User: The target is thioredoxin from Porphyromonas: MAFEFTDANFDEHLKSGKAMVVDLWAQWCGPCRMVSPMIDEFAKQYDAEQVLIGKMDVDANTEIPTRYGVISIPTILFIKDGEVVERKVGAQPKDKLKEAIDALISK

The starting nanobody, numbered sequentially along its chain, is: QVQLVESGGGLVQAGGSLRLSCAASGFTSSNLVVYWYRQAPGKEREWVAAIDTISGITRYADSVKGRFTISRDNAKNTVYLQMNSLKPEDTAVYYCNVVELPDDVDAYNYWGQGTQVTVSA

Here is the predicted structure of the unmutated complex.
Amino acid sequence: MAFEFTDANFDEHLKSGKAMVVDLWAQWCGPCRMVSPMIDEFAKQYDAEQVLIGKMDVDANTEIPTRYGVISIPTILFIKDGEVVERKVGAQPKDKLKEAIDALISK
Amino acid sequence: QVQLVESGGGLVQAGGSLRLSCAASGFTSSNLVVYWYRQAPGKEREWVAAIDTISGITRYADSVKGRFTISRDNAKNTVYLQMNSLKPEDTAVYYCNVVELPDDVDAYNYWGQGTQVTVSA
């Protein structure tokens, strides 16, 4: 299933330089429920060695959302080599998310 | 050059109020997310409140909901934290953290030096 990012484990993966897709969400967020199943599906479809696809609960984690200025959710961060290369704010169509993931791993 | 100046701290009795200010200058973008953090002696820094200066969306820590209000004056590039019904456990150094979002991808973090808030029983 989708990886669980936390304030404690985020930097370990960030430092690896691996491509990362981080879905920032909360239980109270209705639109997040549209995105969450897509993230789970993509996590099954892509090799975790190629891209780490996961979620971060912003009610339980505050440091990483603060670092990236994320206050509106859902927000999806696309990260490669320790740097954000794209962010998408709000619910997104599945084909747009797939395009972004494919672009991220082709870099 | 980016500068952040917190002010408004002080000593207040329990039940009292204070208003903190975070004056920001030197930013090249108006797209800022402003956070208030606090750190009590012997404790880790914790976030308190946040505001998106464009959308006006706010968030609060559970410990301060209903007592604290974050607001902004974009003309003055200043964010305020109105603290009401203060308790001794609110005693801490309060820090302004500004995250500048100049484009779709980058986020730059800046921290102020802090202002002391002391709440006596």
């Amino acid at each position: 299933m989708a990886f669980e990012f936390t304030d404690a484990n985020f930097d370990e993966h960030l430092k690896s330089g691996k491509a990362m897709v981080v879905d920032l969400w909360a239980q109270w967020c209705g639109p997040c429920r549209m995105v969450s199943p897509m993230i789970d599906e993509f996590a099954k479809q892509y090799d975790a060695e190629q891209v780490l696809i996961g979620k971060m609960d912003v009610d339980a984690n505050t440091e990483i959302p603060t670092r990236y200025g994320v206050i509106s959710i859902p927000t999806i961060l696309f990260i490669k080599d320790g740097e954000v290369v794209e962010r998408k704010v709000g619910a997104q169509p599945k084909d747009k998310l797939k395009e972004a993931i494919d672009a991220l791993i082709s870099k | 050059q980016v500068q952040l100046v917190e002010s408004g701290g002080g000593l207040v009795q329990a039940g009292g109020s204070l208003r903190l200010s975070c004056a920001a200058s030197g930013f090249t973008s108006s797209n800022l997310v402003v956070y208030w953090y606090r750190q009590a002696p012997g404790k880790e820094r914790e976030w308190v409140a946040a505001i998106d200066t464009i959308s006006g969306i706010t968030r609060y820590a559970d410990s301060v909901k209903g007592r604290f209000t974050i607001s902004r004056d974009n003309a003055k590039n200043t964010v305020y934290l109105q603290m009401n019904s203060l308790k001794p456990e609110d005693t801490a150094v309060y820090y302004c953290n500004v995250v500048e979002l100049p484009d779709d991808v980058d986020a730059y973090n800046y921290w102020g030096q802090g202002t002391q808030v002391t709440v006596s029983a």

Advisor: Every structure and outcome here is a computed prediction, and none is a laboratory measurement.

User: What happens to binding if we go with D52F in the nanobody?

Advisor: It is predicted to get much weaker. D52, in CDR2, lies against the target's I71. Phenylalanine could suit an isoleucine neighbor chemically, but the mutant has no reliable placement on the target, so the ring may be too bulky.

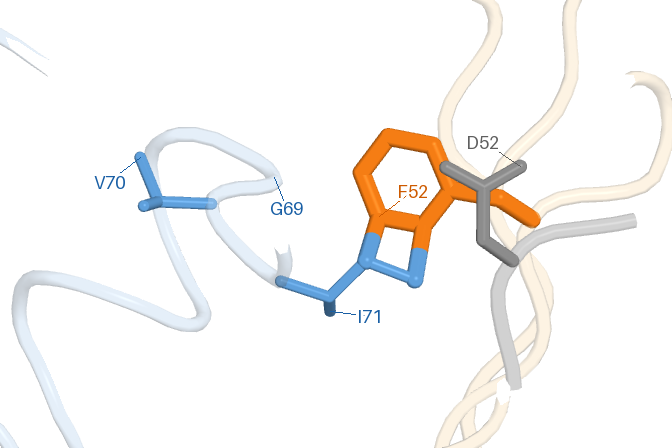
D52F near target G69, V70 and I71, with the old side chain gray, the new one orange and target residues blue. The close-ups each come from a single predicted structure, whose polar contacts are dashed; the discussion ignores those that don't recur across predictions.

User: Tell me whether the A107F mutant gains or loses affinity.

Advisor: It loses a great deal of predicted affinity. A107, in CDR3, rests against the target's Y68, and with phenylalanine no convincing complex emerges. A spot that fits a methyl group may have no room for a ring.

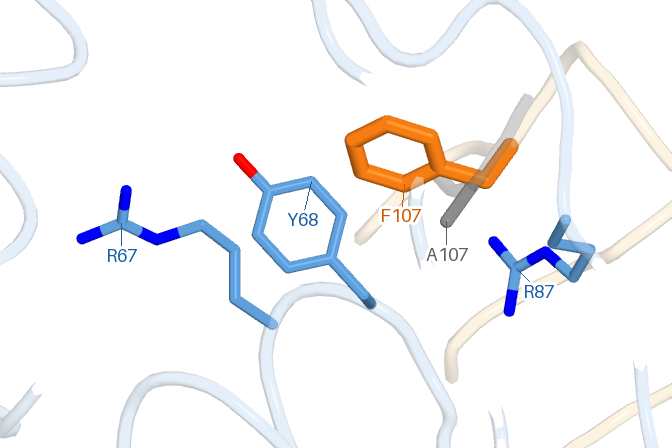
A107F with target R67, Y68 and R87.

User: How does A50L fare compared with the running best?

Advisor: It fares far worse in the prediction. A50, in CDR2, only grazes the target's I71. Leucine might seem able to close that gap, yet the binding arrangement becomes uncertain, suggesting that a light contact need not mean spare room.

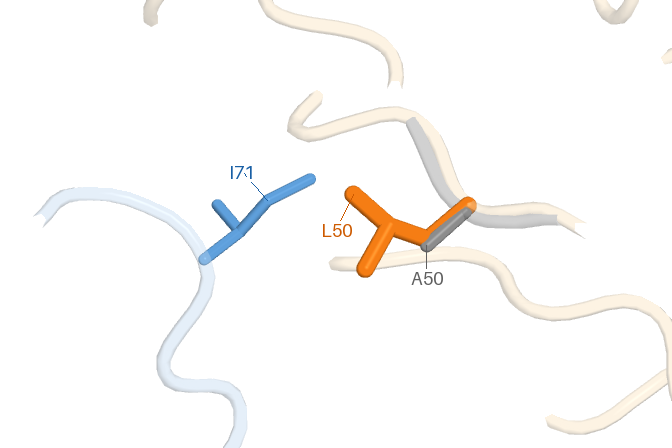
A50L beside target I71.

User: Is binding better after V105I, or not?

Advisor: Not better; predicted binding is about the same. V105, in CDR3, lies along the target's strand at V84, V85 and E86. Isoleucine keeps the valine contacts, loses E86 and adds a backbone hydrogen bond to the target's R87. Both side chains are hydrophobic and beta-branched, which may explain the even trade. V105 stays.

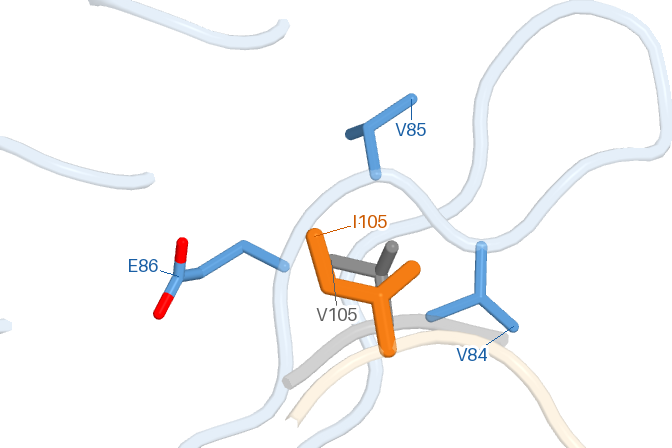
V105I with target V84, V85 and E86.

User: What happens if we go with V33M?

Advisor: Predicted binding weakens sharply. V33, in CDR1, sits against the target's G69, and the mutant cannot be placed with confidence. Glycine allows a close approach to the backbone, which probably suits compact valine better than long, flexible methionine.

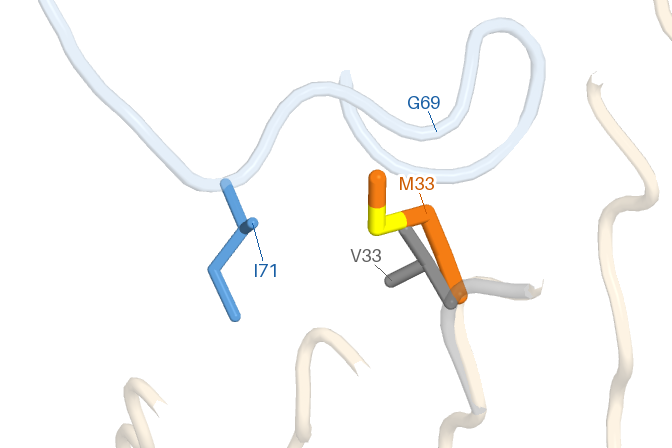
V33M near target G69 and I71.

User: Does V105W gain or lose affinity?

Advisor: It is expected to lose heavily. Valine's fit along the target's V84 to E86 gives way to no dependable pose. The site tolerates isoleucine, so tryptophan's bulk is the likely problem.

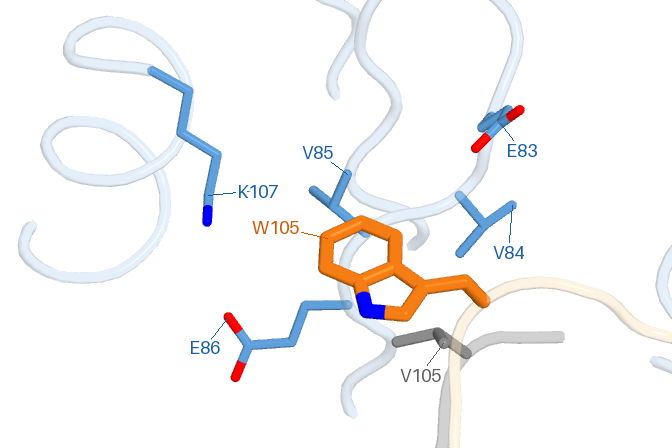
V105W with target E83, V84, V85, E86 and K107.

User: How does A107S compare with the running best?

Advisor: Much worse, as modelled. Serine adds only a hydroxyl to the alanine touching the target's Y68, yet the complex becomes uncertain. Since phenylalanine also fares badly, this position seems to need something both small and nonpolar.

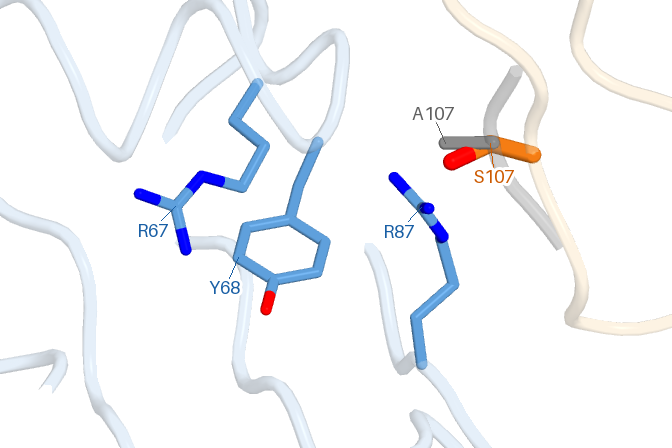
A107S with target R67, Y68 and R87.

User: Is binding better after D52K?

Advisor: No, it is predicted to be far worse. Lysine reverses the charge and lengthens the side chain beside the target's I71, leaving no trustworthy pose. Neutral phenylalanine does poorly too, so size or loss of the aspartate may matter more than the positive charge.

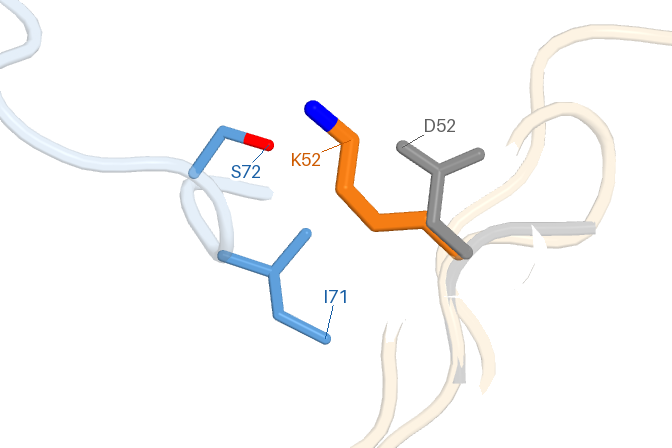
D52K near target I71 and S72.

User: What does Y35L do to binding?

Advisor: Computed binding drops steeply. Y35, in CDR1, hydrogen-bonds to the backbone of the target's P65 and leans on T66. Leucine cannot make that bond, but the mutant has no settled pose to show whether this is the cause.

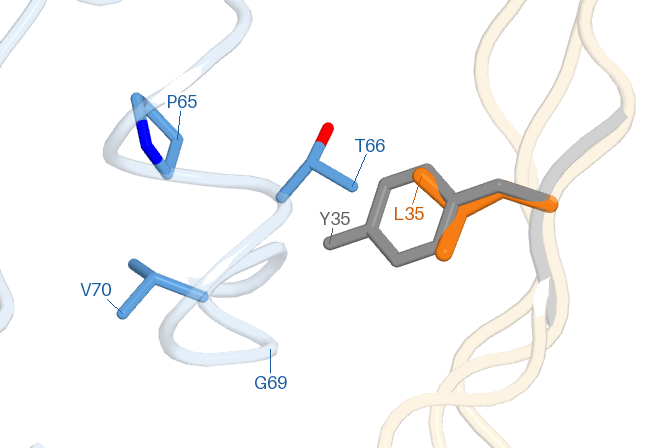
Y35L with target P65, T66, G69 and V70.

User: Tell me whether R59G gains or loses affinity.

Advisor: It loses substantially in the prediction. The nanobody's R59, in CDR2, lies against the target's W28 and I71, and with glycine no clear binding mode remains. Arginine's long chain probably provides useful cover for these hydrophobic residues.

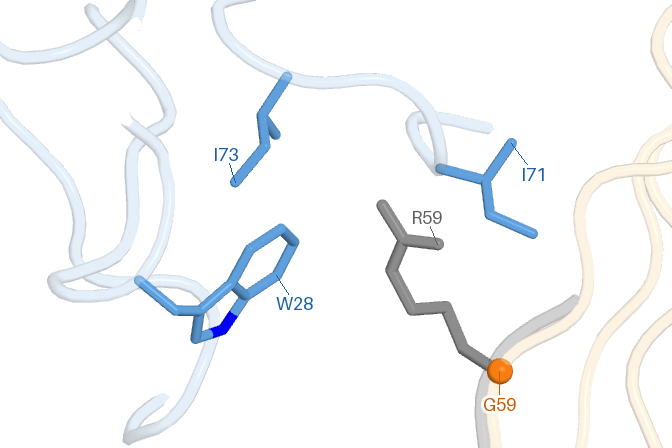
R59G with target W28, I71 and I73.

User: How does Y35T fare against the running best?

Advisor: It is predicted to fare better, and becomes the running best. Threonine keeps the contact with the target's T66 but gives up the hydrogen bond to P65. Elsewhere, the nanobody's D104 loses its backbone hydrogen bond to target R87, and V105 loses touch with target E86.

These losses don't explain the gain, though they show that the P65 bond is dispensable. A small, polar, beta-branched residue may simply fit beside T66 better than tyrosine or leucine.

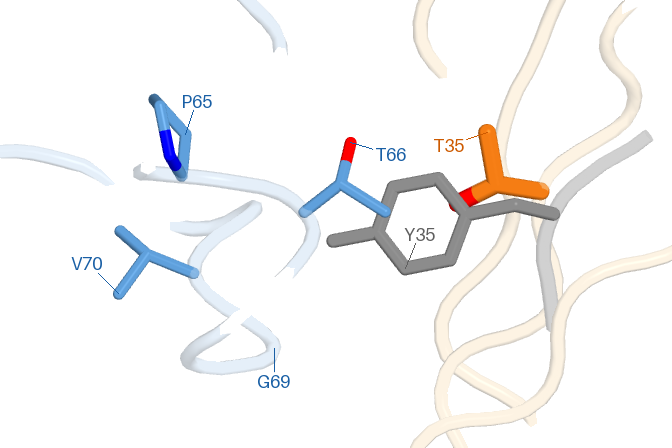
Y35T with target P65, T66, G69 and V70.

User: Is binding better after D106E, or not?

Advisor: No, the Y35T design is predicted to bind much more weakly with it. D106, in CDR3, only brushes the target's R87. Glutamate keeps the charge and adds reach, but the pose becomes unreliable. So faint a contact doesn't explain the drop; aspartate may help shape the loop.

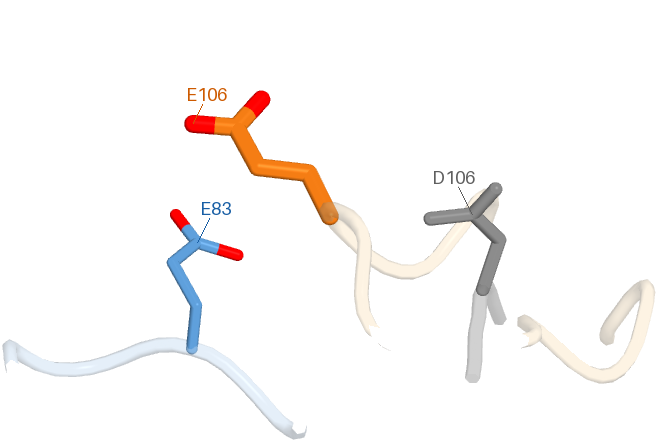
D106E near target E83.

User: What happens to binding with L101W?

Advisor: It gets far weaker in the model. In the running best, L101 of CDR3 rests on the target's G69, and with tryptophan no credible complex is found. As with V33M, a larger residue may obstruct the close approach to this glycine.

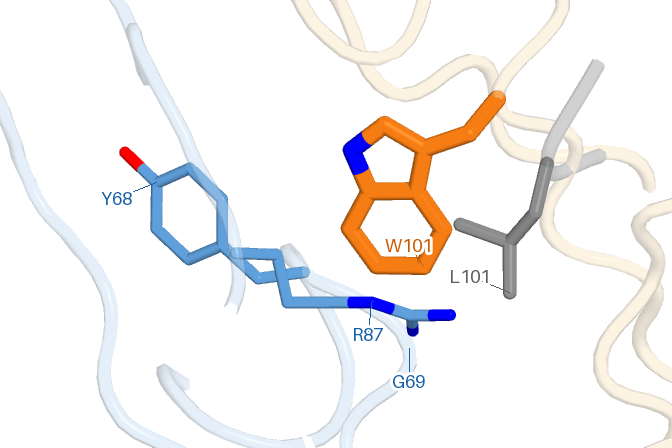
L101W with target Y68, G69 and R87.

User: Does D104N gain or lose affinity?

Advisor: It gains predicted affinity, making Y35T/D104N the running best. D104, in CDR3, has only a faint contact with the target's R87 at this stage, whereas asparagine restores the backbone hydrogen bond. Removing a negative charge near the target's E86 may let the loop settle against the strand.

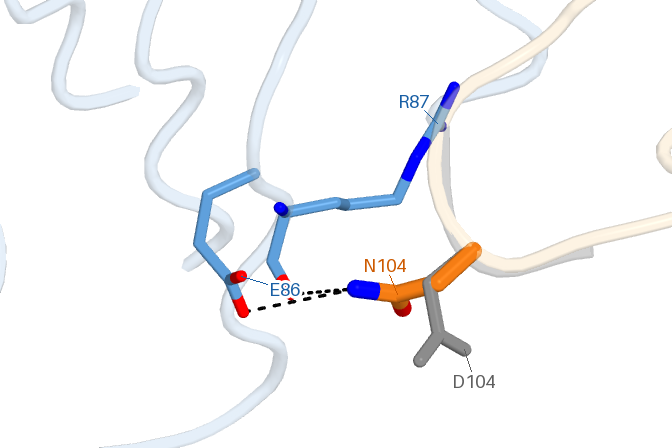
D104N with target E86 and R87.

User: Briefly, how does N97L compare with the running best?

Advisor: It does better in the prediction, and is carried forward. Position 97, at the base of CDR3, only skims the target's T66 with either residue, so the changes lie elsewhere. The hydrogen bond to T66 passes from the nanobody's Y37 to its W47, and V33 gains contact with target I71 as D52 draws away. Leucine may fit better among its own neighbors and subtly reposition the binding face.

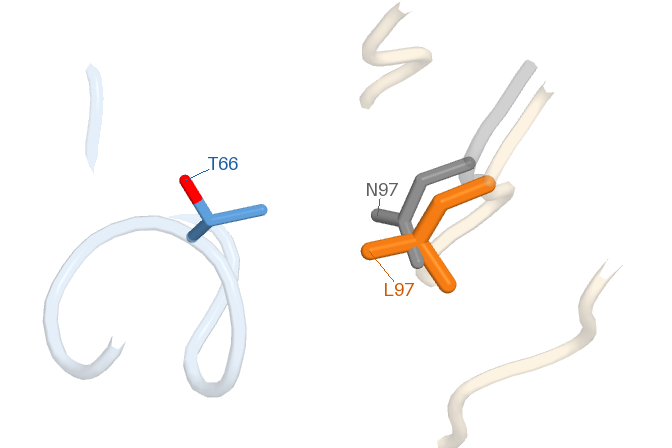
N97L beside target T66.

User: Is binding better after D52E?

Advisor: No, it is expected to be far worse. D52 now scarcely reaches the target's I71, while glutamate presses against it. However, the nanobody's V33 loses I71, and N104 loses its backbone hydrogen bond to target R87. With the charge unchanged, the extra length appears to unsettle the wider interface.

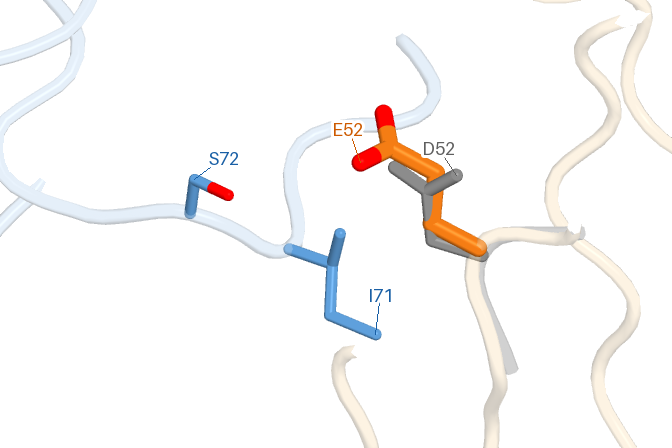
D52E near target I71 and S72.

User: What happens if we go with T35L?

Advisor: Modelled binding falls sharply. Threonine sits against the target's T66, while leucine again yields no well-defined complex. Leucine does poorly in both backgrounds, perhaps because it lacks the hydroxyl that tyrosine and threonine share, or because its shape fits badly.

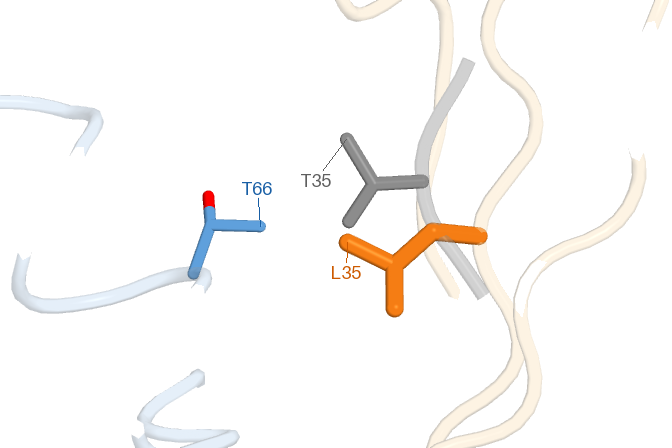
T35L beside target T66.

User: Tell me whether D52Q gains or loses affinity.

Advisor: It is predicted to lose a lot. Aspartate's slight contact with the target's I71 gives way to an uncertain pose. Aromatic, positive, negative and neutral polar replacements all do badly here, and all are larger than aspartate, which points to limited space.

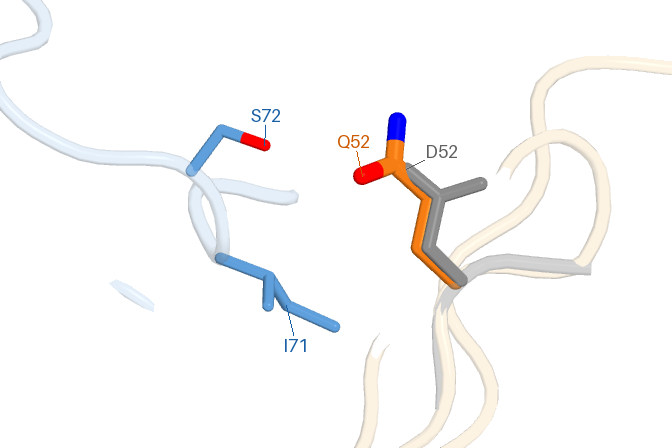
D52Q near target I71 and S72.

User: How does V105W fare against the present running best?

Advisor: Far worse, by prediction. Valine here contacts the target's V84, V85 and E86 and makes a backbone hydrogen bond to R87. Tryptophan keeps only V84 and V85. Elsewhere, the nanobody's Y37 and N104 gain hydrogen bonds to target T66 and E86 respectively, and D52 regains I71, but these do not compensate. The large ring probably disturbs the loop's alignment with the strand.

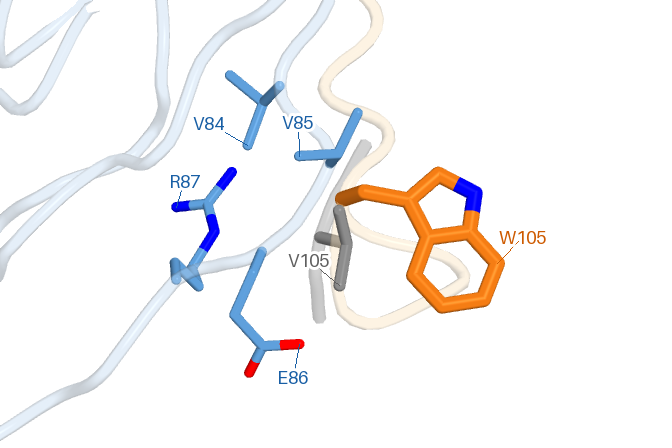
V105W with target V84, V85, E86 and R87.

User: Which design comes out best overall?

Advisor: Y35T/N97L/D104N, which is predicted to bind far better than the start, with a confidently modelled interface.

Its sequence is: QVQLVESGGGLVQAGGSLRLSCAASGFTSSNLVVTWYRQAPGKEREWVAAIDTISGITRYADSVKGRFTISRDNAKNTVYLQMNSLKPEDTAVYYCLVVELPDNVDAYNYWGQGTQVTVSA

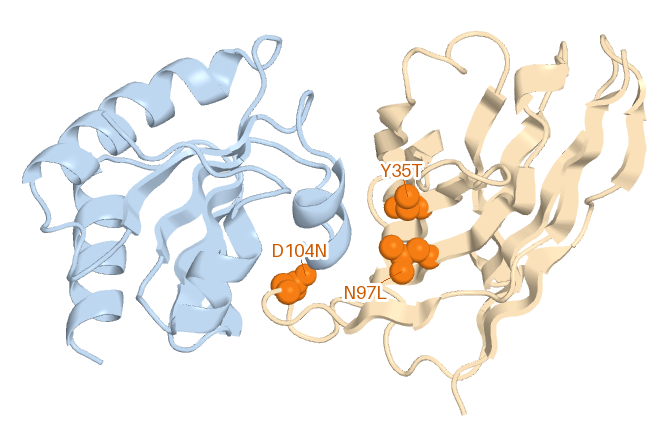
The whole final complex, with the target pale blue, the nanobody pale orange and side chains that differ from the start as orange spheres.

User: What does this target want from a binder?

Advisor: The predictions favor a close fit over two neighboring surfaces. On the target's T62 to I71 stretch, T66 meets the nanobody's small, polar T35 and its framework aromatics Y37 and W47, with leucine preferred to asparagine at nearby 97. Compact V33 and V99 cover target G69, small nonpolar A107 meets Y68, and N109 hydrogen-bonds to the backbone of R67. Target I71 is covered by V33, I57 and the long R59, which in the final design also forms a salt bridge with the target's D59.

Along the target's V84 to R87 strand, they favor neutral asparagine at binder position 104 and valine or isoleucine at 105, with backbone hydrogen bonds to R87.

They disfavor larger side chains at binder positions 33, 50, 52, 101, 106 and 107, as well as tryptophan at 105, leucine at 35, serine at 107 and glycine at 59. Even lightly touching residues such as A50, D52 and D106 appear best left as they are.